The starting design is an antibody Fv that sits across helices and a neighbouring strand region of its target, the phosphocarrier protein HPr from Mollicutes. All structures and binding outcomes here are computed predictions, and none comes from an assay.

Starting design: VH: EVQLVQSGAEVKKPGSSVKVSCKASGGSSRIQLISWVRQAPGQGLEWMGVILTGLDFINYAQKFQGRVTITADESTSTAYMELSSLRSEDTAVYYCARSNDPEQGVPTAWYWGQGTLVTVSS VL: NFMLTQPHSVSESPGKTVTISCTRSSGSINWGKVQWYQQRPGSAPTTVIYDANKRPSGVPDRFSGSIDSSSNSASLTISGLKTEDEADYYCQSLDTNPESVVFGGGTKLTVL

Target: MAKFSAIITDKVGLHARPASVLAKEASKFSSNITIIANEKQGNLKSIMNVMAMAIKTGTEITIQADGNDADQAIQAIKQTMIDTALIQG

This is the structural model for those sequences.
């Protein structure tokens, strides 16, 4: 099990475009990957689930992975969020 | 305010195809999450698939995989659902429903089109 | 890969309160974001509750939604029941394996 937390700095929040990029990246891994924000949680592999969370700029999120490739998943997702400017590197 | 207007009722023969359109108006963004749902007479709601227009994301319900094709034309703000190899059990009202997450990053309550009756009979 | 189970029908008198349940068969009800739709005869569905407990603009505050994690269920509660509330009500949630939309079987509300 691995996790990290960060603040969403994208000016629109976690909207459709970055949600689709994250869901595609998360889907490469076999681990269960959960996004947690505002006391709600969702499956990061599901673009519809992530969009429904309505995560706004300034929200602290936690990404949690559980499975055999959890460490690799967390590293890849963190880097993807930095590369798409969702969070600061 | 979002409004969805669907194409008119159709009568089809078994083995043929139908293509239903769903035009969005009052739009704020080119990116829209549009689901297709059908309802057979006297029955409940059955999800068929979803498209996130403007992005390369389409997903179909397993029951319809291979028979359904969902597309969108962003220049006209219109989504389409095509169902092939029609049978009598495909007789239903077909709805489009929209939830979009454009500039605000927030999908909201679904807004439903008026429905399109497709009757499959010989 | 789950089902949402609703009672087939419920009835209650005007002015009273009715609760319609929606039970998820596997996986947490908290993961899927619950919507509730009202469908009057001959009409398209309309959303009365989204994100488990939020009302769209124009929906009266006598409509409320809740989650009970211990029974893995969502509920739609309609207080001050009016004859115009007579309709079919559907719950809906998201599945993530595979990614899909799941509807409950629907509940016919009769106002006597």
């Amino acid at each position: 099990m691995a996790k990290f937390s960060a603040i969403i700095t994208d000016k629109v929040g976690l909207h459709a475009r970055p949600a689709s990029v994250l869901a595609k990246e998360a889907s490469k891994f076999s681990s269960n990957i959960t996004i947690i924000a505002n006391e709600k949680q969702g499956n990061l592999k599901s673009i519809m689930n992530v969009m429904a969370m309505a995560i706004k700029t300034g929200t602290e999120i936690t990404i949690q992975a559980d499975g055999n490739d959890a460490d690799q998943a967390i590293q890849a997702i963190k880097q993807t969020m930095i590369d798409t400017a969702l969070i600061q590197g | 305010e979002v409004q969805l207007v669907q194409s008119g009722a159709e009568v089809k023969k078994p083995g043929s195809s139908v293509k239903v359109s769903c035009k969005a108006s009052g739009g704020s963004s080119r990116i829209q999450l549009i689901s297709w749902v059908r309802q057979a007479p006297g029955q409940g709601l059955e999800w068929m698939g979803v498209i996130l227009t403007g992005l390369d994301f389409i997903n179909y319900a397993q029951k319809f995989q291979g028979r359904v094709t969902i597309t969108a034309d962003e220049s006209t703000s219109t989504a389409y659902m095509e169902l092939s190899s029609l049978r009598s059990e495909d007789t239903a009202v077909y709805y489009c429903a929209r939830s979009n997450d454009p500039e605000q990053g927030v999908p909201t309550a679904w807004y439903w089109g008026q429905g399109t009756l497709v009757t499959v009979s010989s | 890969n789950f089902m949402l189970t609703q009672p087939h029908s419920v009835s209650e008198s005007p002015g009273k309160t009715v609760t319609i349940s929606c039970t998820r068969s596997s996986g947490s009800i908290n993961w899927g974001k619950v919507q509730w739709y009202q469908q009057r005869p001959g009409s398209a569905p309309t959303t009365v509750i989204y994100d488990a407990n939020k009302r769209p603009s124009g929906v009266p505050d006598r409509f409320s939604g809740s989650i009970d994690s211990s029974s893995n269920s969502a509920s739609l509660t309609i207080s001050g029941l009016k004859t115009e509330d007579e309709a079919d009500y559907y719950c809906q949630s998201l599945d993530t394996n595979p990614e899909s939309v799941v509807f409950g079987g629907g509940t016919k509300l009769t106002v006597l």

Binder residues carry H: (heavy chain) or L: (light chain), and unprefixed residues belong to HPr. Numbering runs sequentially along each chain.

H:Leu33, H:Val50 and L:Leu94 gather around Met48, while H:Leu52 lies against Ile47 and Met51, and H:Phe57 against Ile47. Beside this hydrophobic helical patch, H:Leu55 covers Ala16 and Arg17. On the strand side, L:Trp31 rests on Gln41 and L:Asp51 forms a salt bridge with Lys40.

## Mutant 1: H:Phe57

Q: Is binding lost with H:p.Phe57Met?

A: No, predicted binding improves, and this mutant becomes the working design. In CDR-H2, phenylalanine meets only Ile47, whereas methionine also reaches the helical residues Ser20, Ala23 and Lys24. Its flexible chain may fit between the helices better than a rigid ring. The binder also shifts, gaining hydrogen bonds from the H:Leu55 backbone to Lys24 and from H:Asn59 to the Ile47 backbone.

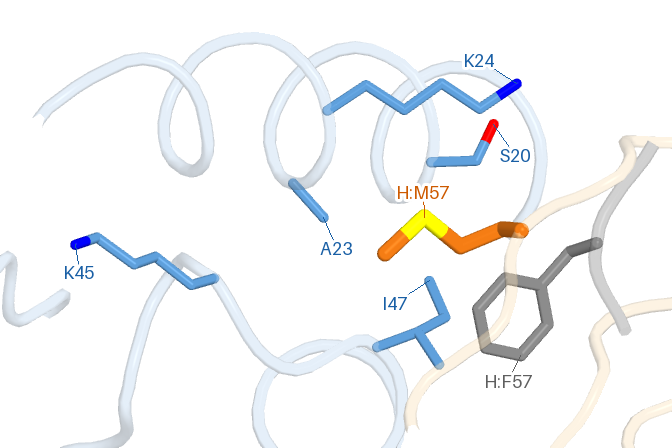
H:p.Phe57Met beside Ser20, Ala23, Lys24 and Ile47, with the old side chain gray, the new one orange and target residues blue. Each close-up shows one of several predicted models, with close polar atoms joined by dashes; only those that persist from model to model count as bonds in the text.

## Mutant 2: H:Leu55

Q: In which direction does H:p.Leu55Ile push binding?

A: Sharply downward, in the prediction. Leucine lies against Ala16, Arg17 and Ser20, but isoleucine only grazes them, and the backbone hydrogen bond to Lys24 disappears. The binder shifts, and H:Leu33 leaves Ile47 and Met48. Branching closer to the backbone probably suits this helix surface poorly.

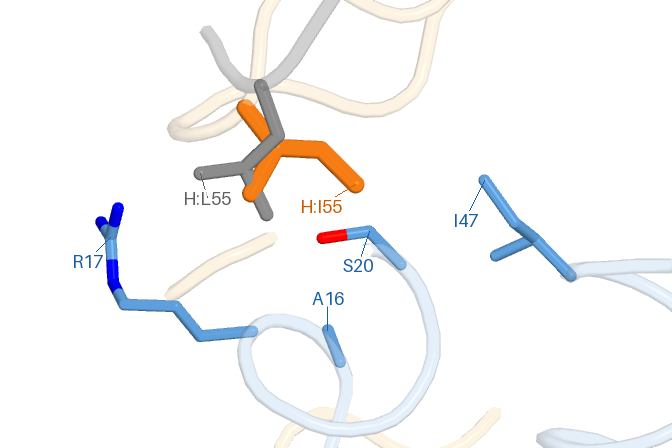
H:p.Leu55Ile with Ala16, Arg17, Ser20 and Ile47.

## Mutant 3: H:Leu33

Q: I only have budget for mutants that improve binding. Does H:p.Leu33Phe qualify?

A: It doesn't; computed binding goes down. The CDR-H1 ring keeps leucine's contacts with Ile47 and Met48 and adds Met51, but H:Leu52 loses Ala16 and L:Leu94 loses Met48. The extra bulk may hold other side chains away from the target.

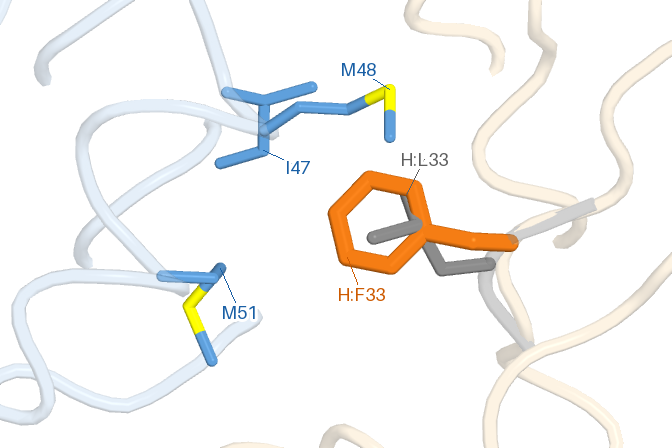
H:p.Leu33Phe with Ile47, Met48 and Met51.

## Mutant 4: L:Lys33

Q: Could L:p.Lys33Leu cost the binder some of its grip on the target?

A: No, the modelled grip stays about as before, and the working design keeps lysine. Both side chains touch HPr Ala52 from CDR-L1. Leucine removes a positive charge near Lys40, but L:Leu94 slips off Met48. Either the repulsion is mild or the lost packing offsets its relief.

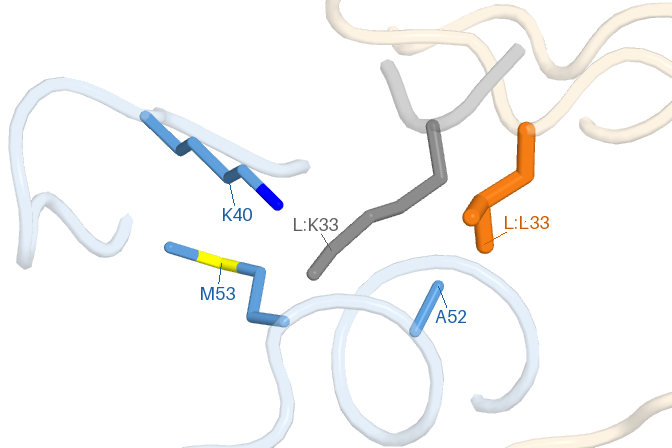
L:p.Lys33Leu with HPr Lys40, Ala52 and Met53.

## Mutant 5: L:Trp31

Q: True or false: the L:p.Trp31Tyr mutant binds less tightly than the working design.

A: True, it is predicted to bind less tightly. Tyrosine keeps this CDR-L1 position on Gln41, adds Gly42 and hydrogen-bonds to the Asn43 backbone. These gains do not explain the decline, although a new hydrogen bond need not repay the cost of displacing water.

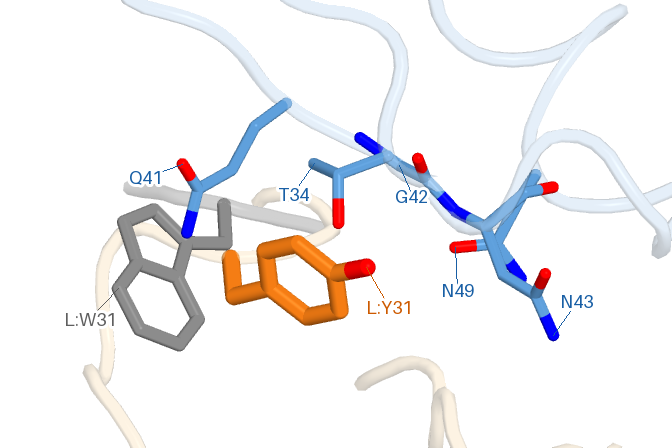
L:p.Trp31Tyr with Gln41, Gly42 and Asn43.

## Mutant 6: L:Trp31

Q: Is binding lost with L:p.Trp31His?

A: No, predicted binding is roughly preserved, and the replacement is not carried forward. Histidine rests on Gln41 as tryptophan does, suggesting that a smaller nitrogen-containing ring is enough to cover this part of the strand.

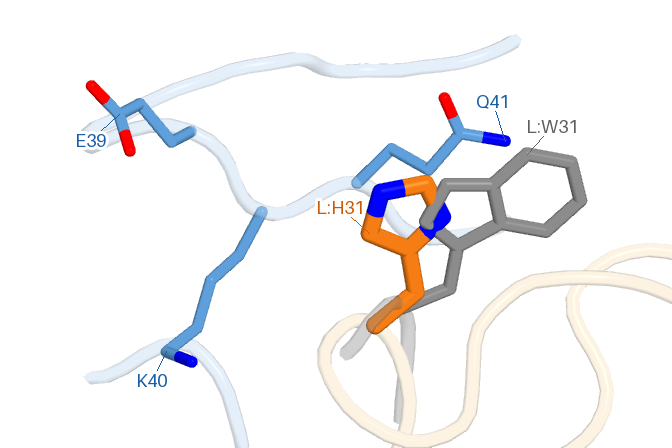
L:p.Trp31His with Glu39, Lys40 and Gln41.

## Mutant 7: H:Leu33

Q: In which direction does H:p.Leu33Ala push binding?

A: Steeply downward, as computed. Alanine cannot hold leucine's contacts with Ile47 and Met48, and H:Asn59 loses its hydrogen bond to the Ile47 backbone. Taken with the phenylalanine result, this suggests that the patch needs a medium-sized hydrophobic side chain here.

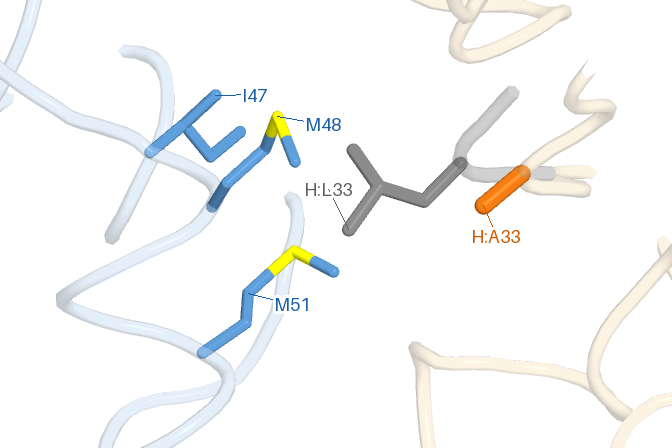
H:p.Leu33Ala with Ile47, Met48 and Met51.

## Mutant 8: L:Leu94

Q: My budget covers only improvements in binding. Does L:p.Leu94Ser qualify?

A: It doesn't; expected binding drops heavily. Leucine in CDR-L3 helps enclose Met48, a job for which small, polar serine seems ill suited. The mutant cannot be placed reliably on HPr, so its contacts are unknown.

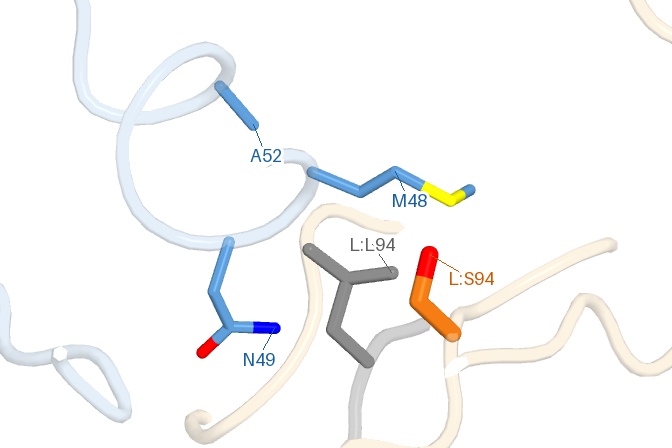
L:p.Leu94Ser with HPr Met48, Asn49 and Ala52.

## Mutant 9: H:Ile31

Q: True or false: the H:p.Ile31Arg mutant binds less tightly than the working design.

A: False; it is predicted to bind more tightly and becomes the working design. Isoleucine in CDR-H1 only brushes Ala16 and Arg17. Arginine puts a positive charge near Arg17, as H:Arg30 now does too. Like charges should repel, so the contacts leave this gain unexplained.

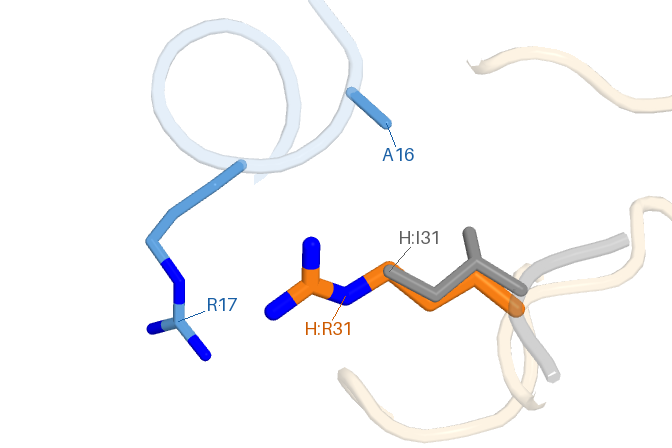
H:p.Ile31Arg with Ala16 and Arg17.

## Mutant 10: L:Trp31

Q: Could L:p.Trp31Phe cost the binder some of its grip?

A: Yes, the modelled grip loosens. Tryptophan now touches Lys40 and Gln41, and phenylalanine keeps both while adding Glu39. Tryptophan and histidine share a ring NH that phenylalanine and tyrosine lack. That may suit this polar surface, though no contact demonstrates it.

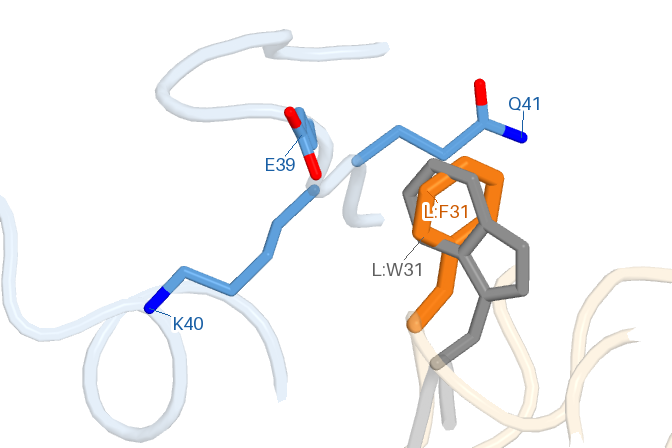
L:p.Trp31Phe with Glu39, Lys40 and Gln41.

## Mutant 11: H:Pro102

Q: Is binding lost with H:p.Pro102Gly?

A: Yes, predicted binding declines greatly. Both residues merely skim Met51, so direct contact explains little. Proline restricts the backbone and glycine frees it, which may unsettle CDR-H3 in this particular sequence context.

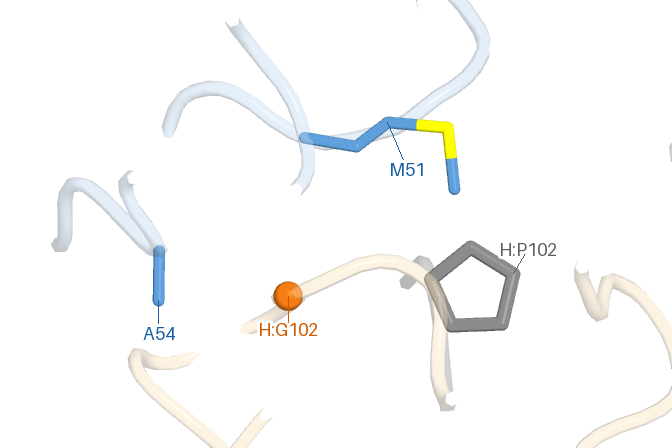
H:p.Pro102Gly with Met51 and Ala54, the old binder overlaid on the new pose.

## Mutant 12: L:Ala52

Q: In which direction does L:p.Ala52Glu push binding?

A: Nowhere much; computed binding stays put, as does the working design. Alanine in CDR-L2 has no lasting target contact, while glutamate forms a salt bridge with Lys40. Meanwhile H:Met57 loses Ser20. The charge pair may gain little over leaving both groups in water.

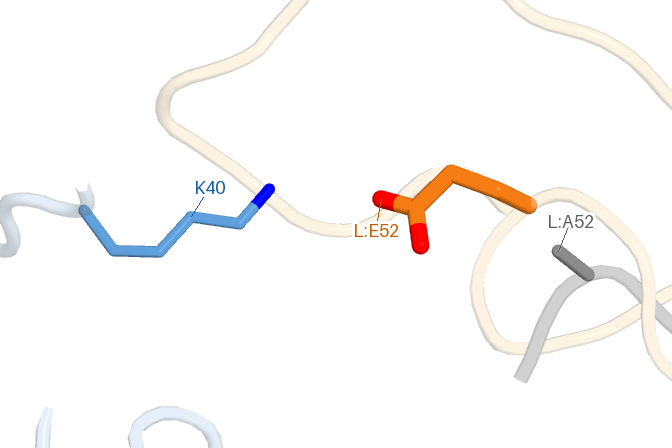
L:p.Ala52Glu with Lys40.

## Mutant 13: H:Asp101, H:Pro102 and L:Ala52

Q: I can only afford mutants that improve binding. Does the combination of H:p.Asp101Ser, H:p.Pro102Gly and L:p.Ala52Glu qualify?

A: It qualifies; predicted binding goes up, and all three replacements enter the working design. Like the aspartate before it, H:Ser101 has no stable target contact. H:Gly102 still skims Met51, and L:Glu52 pairs with Lys40. Further along CDR-H3, H:Glu103 gains a backbone-to-backbone hydrogen bond with Ala16, and H:Gln104 settles against Val12.

The loop may be adopting a more useful shape. Alone, the glycine is strongly unfavorable and the glutamate neutral, while the serine is untested, so the credit belongs to the combination.

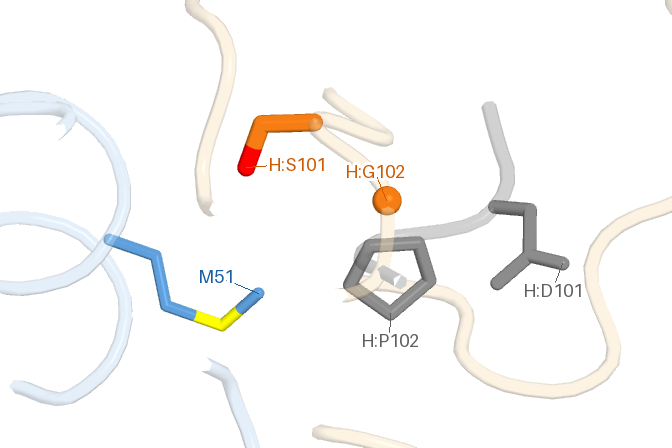
H:p.Pro102Gly and H:p.Asp101Ser with Met51.

## Mutant 14: H:Leu52, H:Asp56 and L:Gly32

Q: True or false: the mutant with H:p.Leu52Phe, H:p.Asp56Phe and L:p.Gly32Arg binds less tightly than the working design.

A: True, it is expected to bind far less tightly. Beforehand, H:Leu52 sits on Ile47 and Met51, while H:Asp56 grazes Lys24 and L:Gly32 grazes Lys40. All three replacements add bulk and could crowd the interface, but no dependable bound arrangement emerges, and none can be blamed individually.

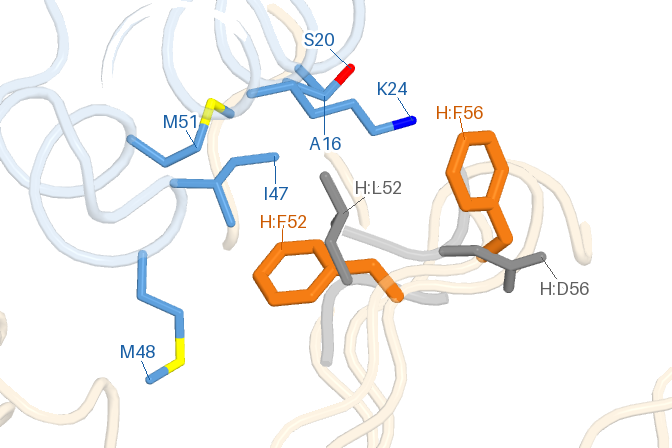
H:p.Leu52Phe and H:p.Asp56Phe with Lys24, Ile47, Met48 and Met51.

## Mutant 15: H:Ser99, H:Ser101 and L:Glu52

Q: Could H:p.Ser99Leu, H:p.Ser101Gly and L:p.Glu52Asp together cost the binder some grip?

A: Yes, the computed grip loosens greatly. H:Leu99 brushes HPr Ala52 where serine brushes Met48, H:Gly101 comes faintly into contact with Met51, and L:Asp52 keeps the Lys40 salt bridge. Elsewhere, H:Leu33 loses Ile47, and H:Leu55 loses Arg17 and Ser20. That disturbed packing may explain the decline, though the replacements' effects cannot be separated.

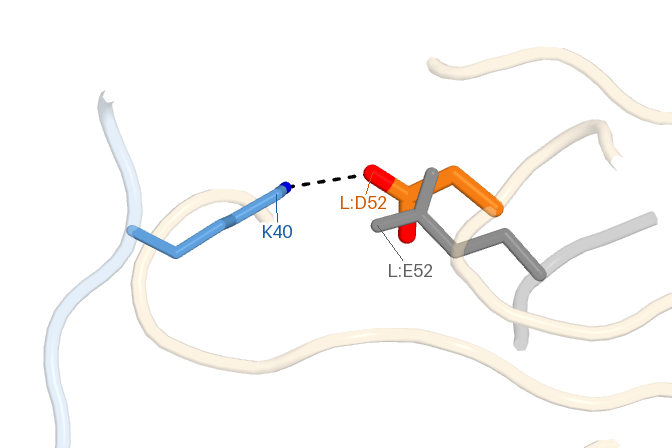
L:p.Glu52Asp with Lys40.

## Mutant 16: H:Leu52

Q: Is binding lost with H:p.Leu52Pro?

A: Yes, modelled binding falls a long way. Proline gives up leucine's hold on Ile47 and Met51 and scarcely reaches Ser20. It may also distort CDR-H2, since H:Leu55 loses Ser20 and its backbone hydrogen bond to Lys24. A new salt bridge between H:Asp56 and Lys24 apparently cannot compensate.

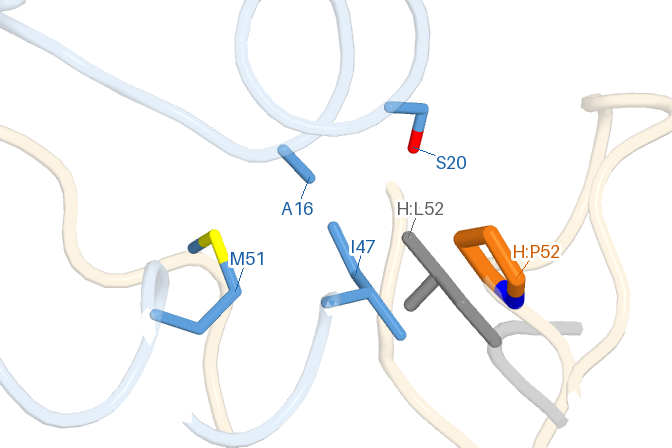
H:p.Leu52Pro with Ala16, Ser20, Ile47 and Met51.

## Mutant 17: H:Val50

Q: In which direction does H:p.Val50Ile push binding?

A: Far downward, by prediction. Both side chains meet Met48 from CDR-H2, but the light chain loses contacts with the strand: L:Trp31 its backbone hydrogen bond with Gln41, and L:Asn97 and L:Pro98 their hold on Asn43. One extra carbon in a tight centre may be enough to disturb the edge of the interface.

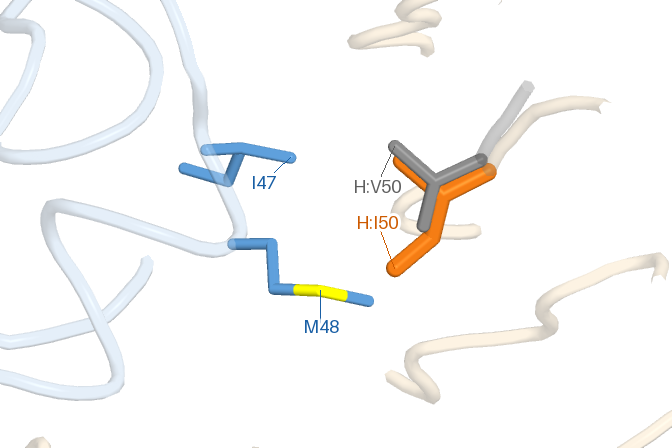
H:p.Val50Ile with Ile47 and Met48.

## The final design

Mutant 13 is the best overall, with predicted binding far better than that of the starting design. It carries H:p.Ile31Arg, H:p.Phe57Met, H:p.Asp101Ser, H:p.Pro102Gly and L:p.Ala52Glu.

Final design: VH: EVQLVQSGAEVKKPGSSVKVSCKASGGSSRRQLISWVRQAPGQGLEWMGVILTGLDMINYAQKFQGRVTITADESTSTAYMELSSLRSEDTAVYYCARSNSGEQGVPTAWYWGQGTLVTVSS VL: NFMLTQPHSVSESPGKTVTISCTRSSGSINWGKVQWYQQRPGSAPTTVIYDENKRPSGVPDRFSGSIDSSSNSASLTISGLKTEDEADYYCQSLDTNPESVVFGGGTKLTVL

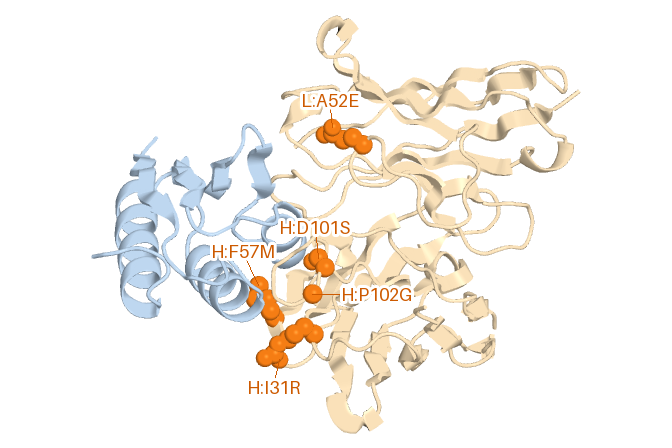
The whole final complex, with HPr pale blue, the binder pale orange and side chains that differ from the start as orange spheres.

## What HPr wants from a binder

The predictions favor a closely fitted aliphatic surface over Ile47, Met48 and Met51, supplied by H:Leu33, H:Val50, H:Leu52 and L:Leu94. Along the helix from Ala16 to Lys24, they favor H:Leu55 over isoleucine and flexible H:Met57 over phenylalanine.

On the polar strand side, they favor tryptophan or histidine at L:31 against Gln41, with CDR-L3 hydrogen-bonding around Asn43. L:Glu52 pairs with Lys40, but a predicted gain appears only together with H:Ser101 and H:Gly102. H:Arg31 is also favored, for no evident reason in its contacts.

The predictions argue against shrinking, enlarging or rebranching the central hydrophobic side chains, and against proline at H:52, phenylalanine or tyrosine at L:31, and glycine at H:102 on its own. They favor preserving the fit around Ile47 and Met48 over simply adding contacts or pairing charges.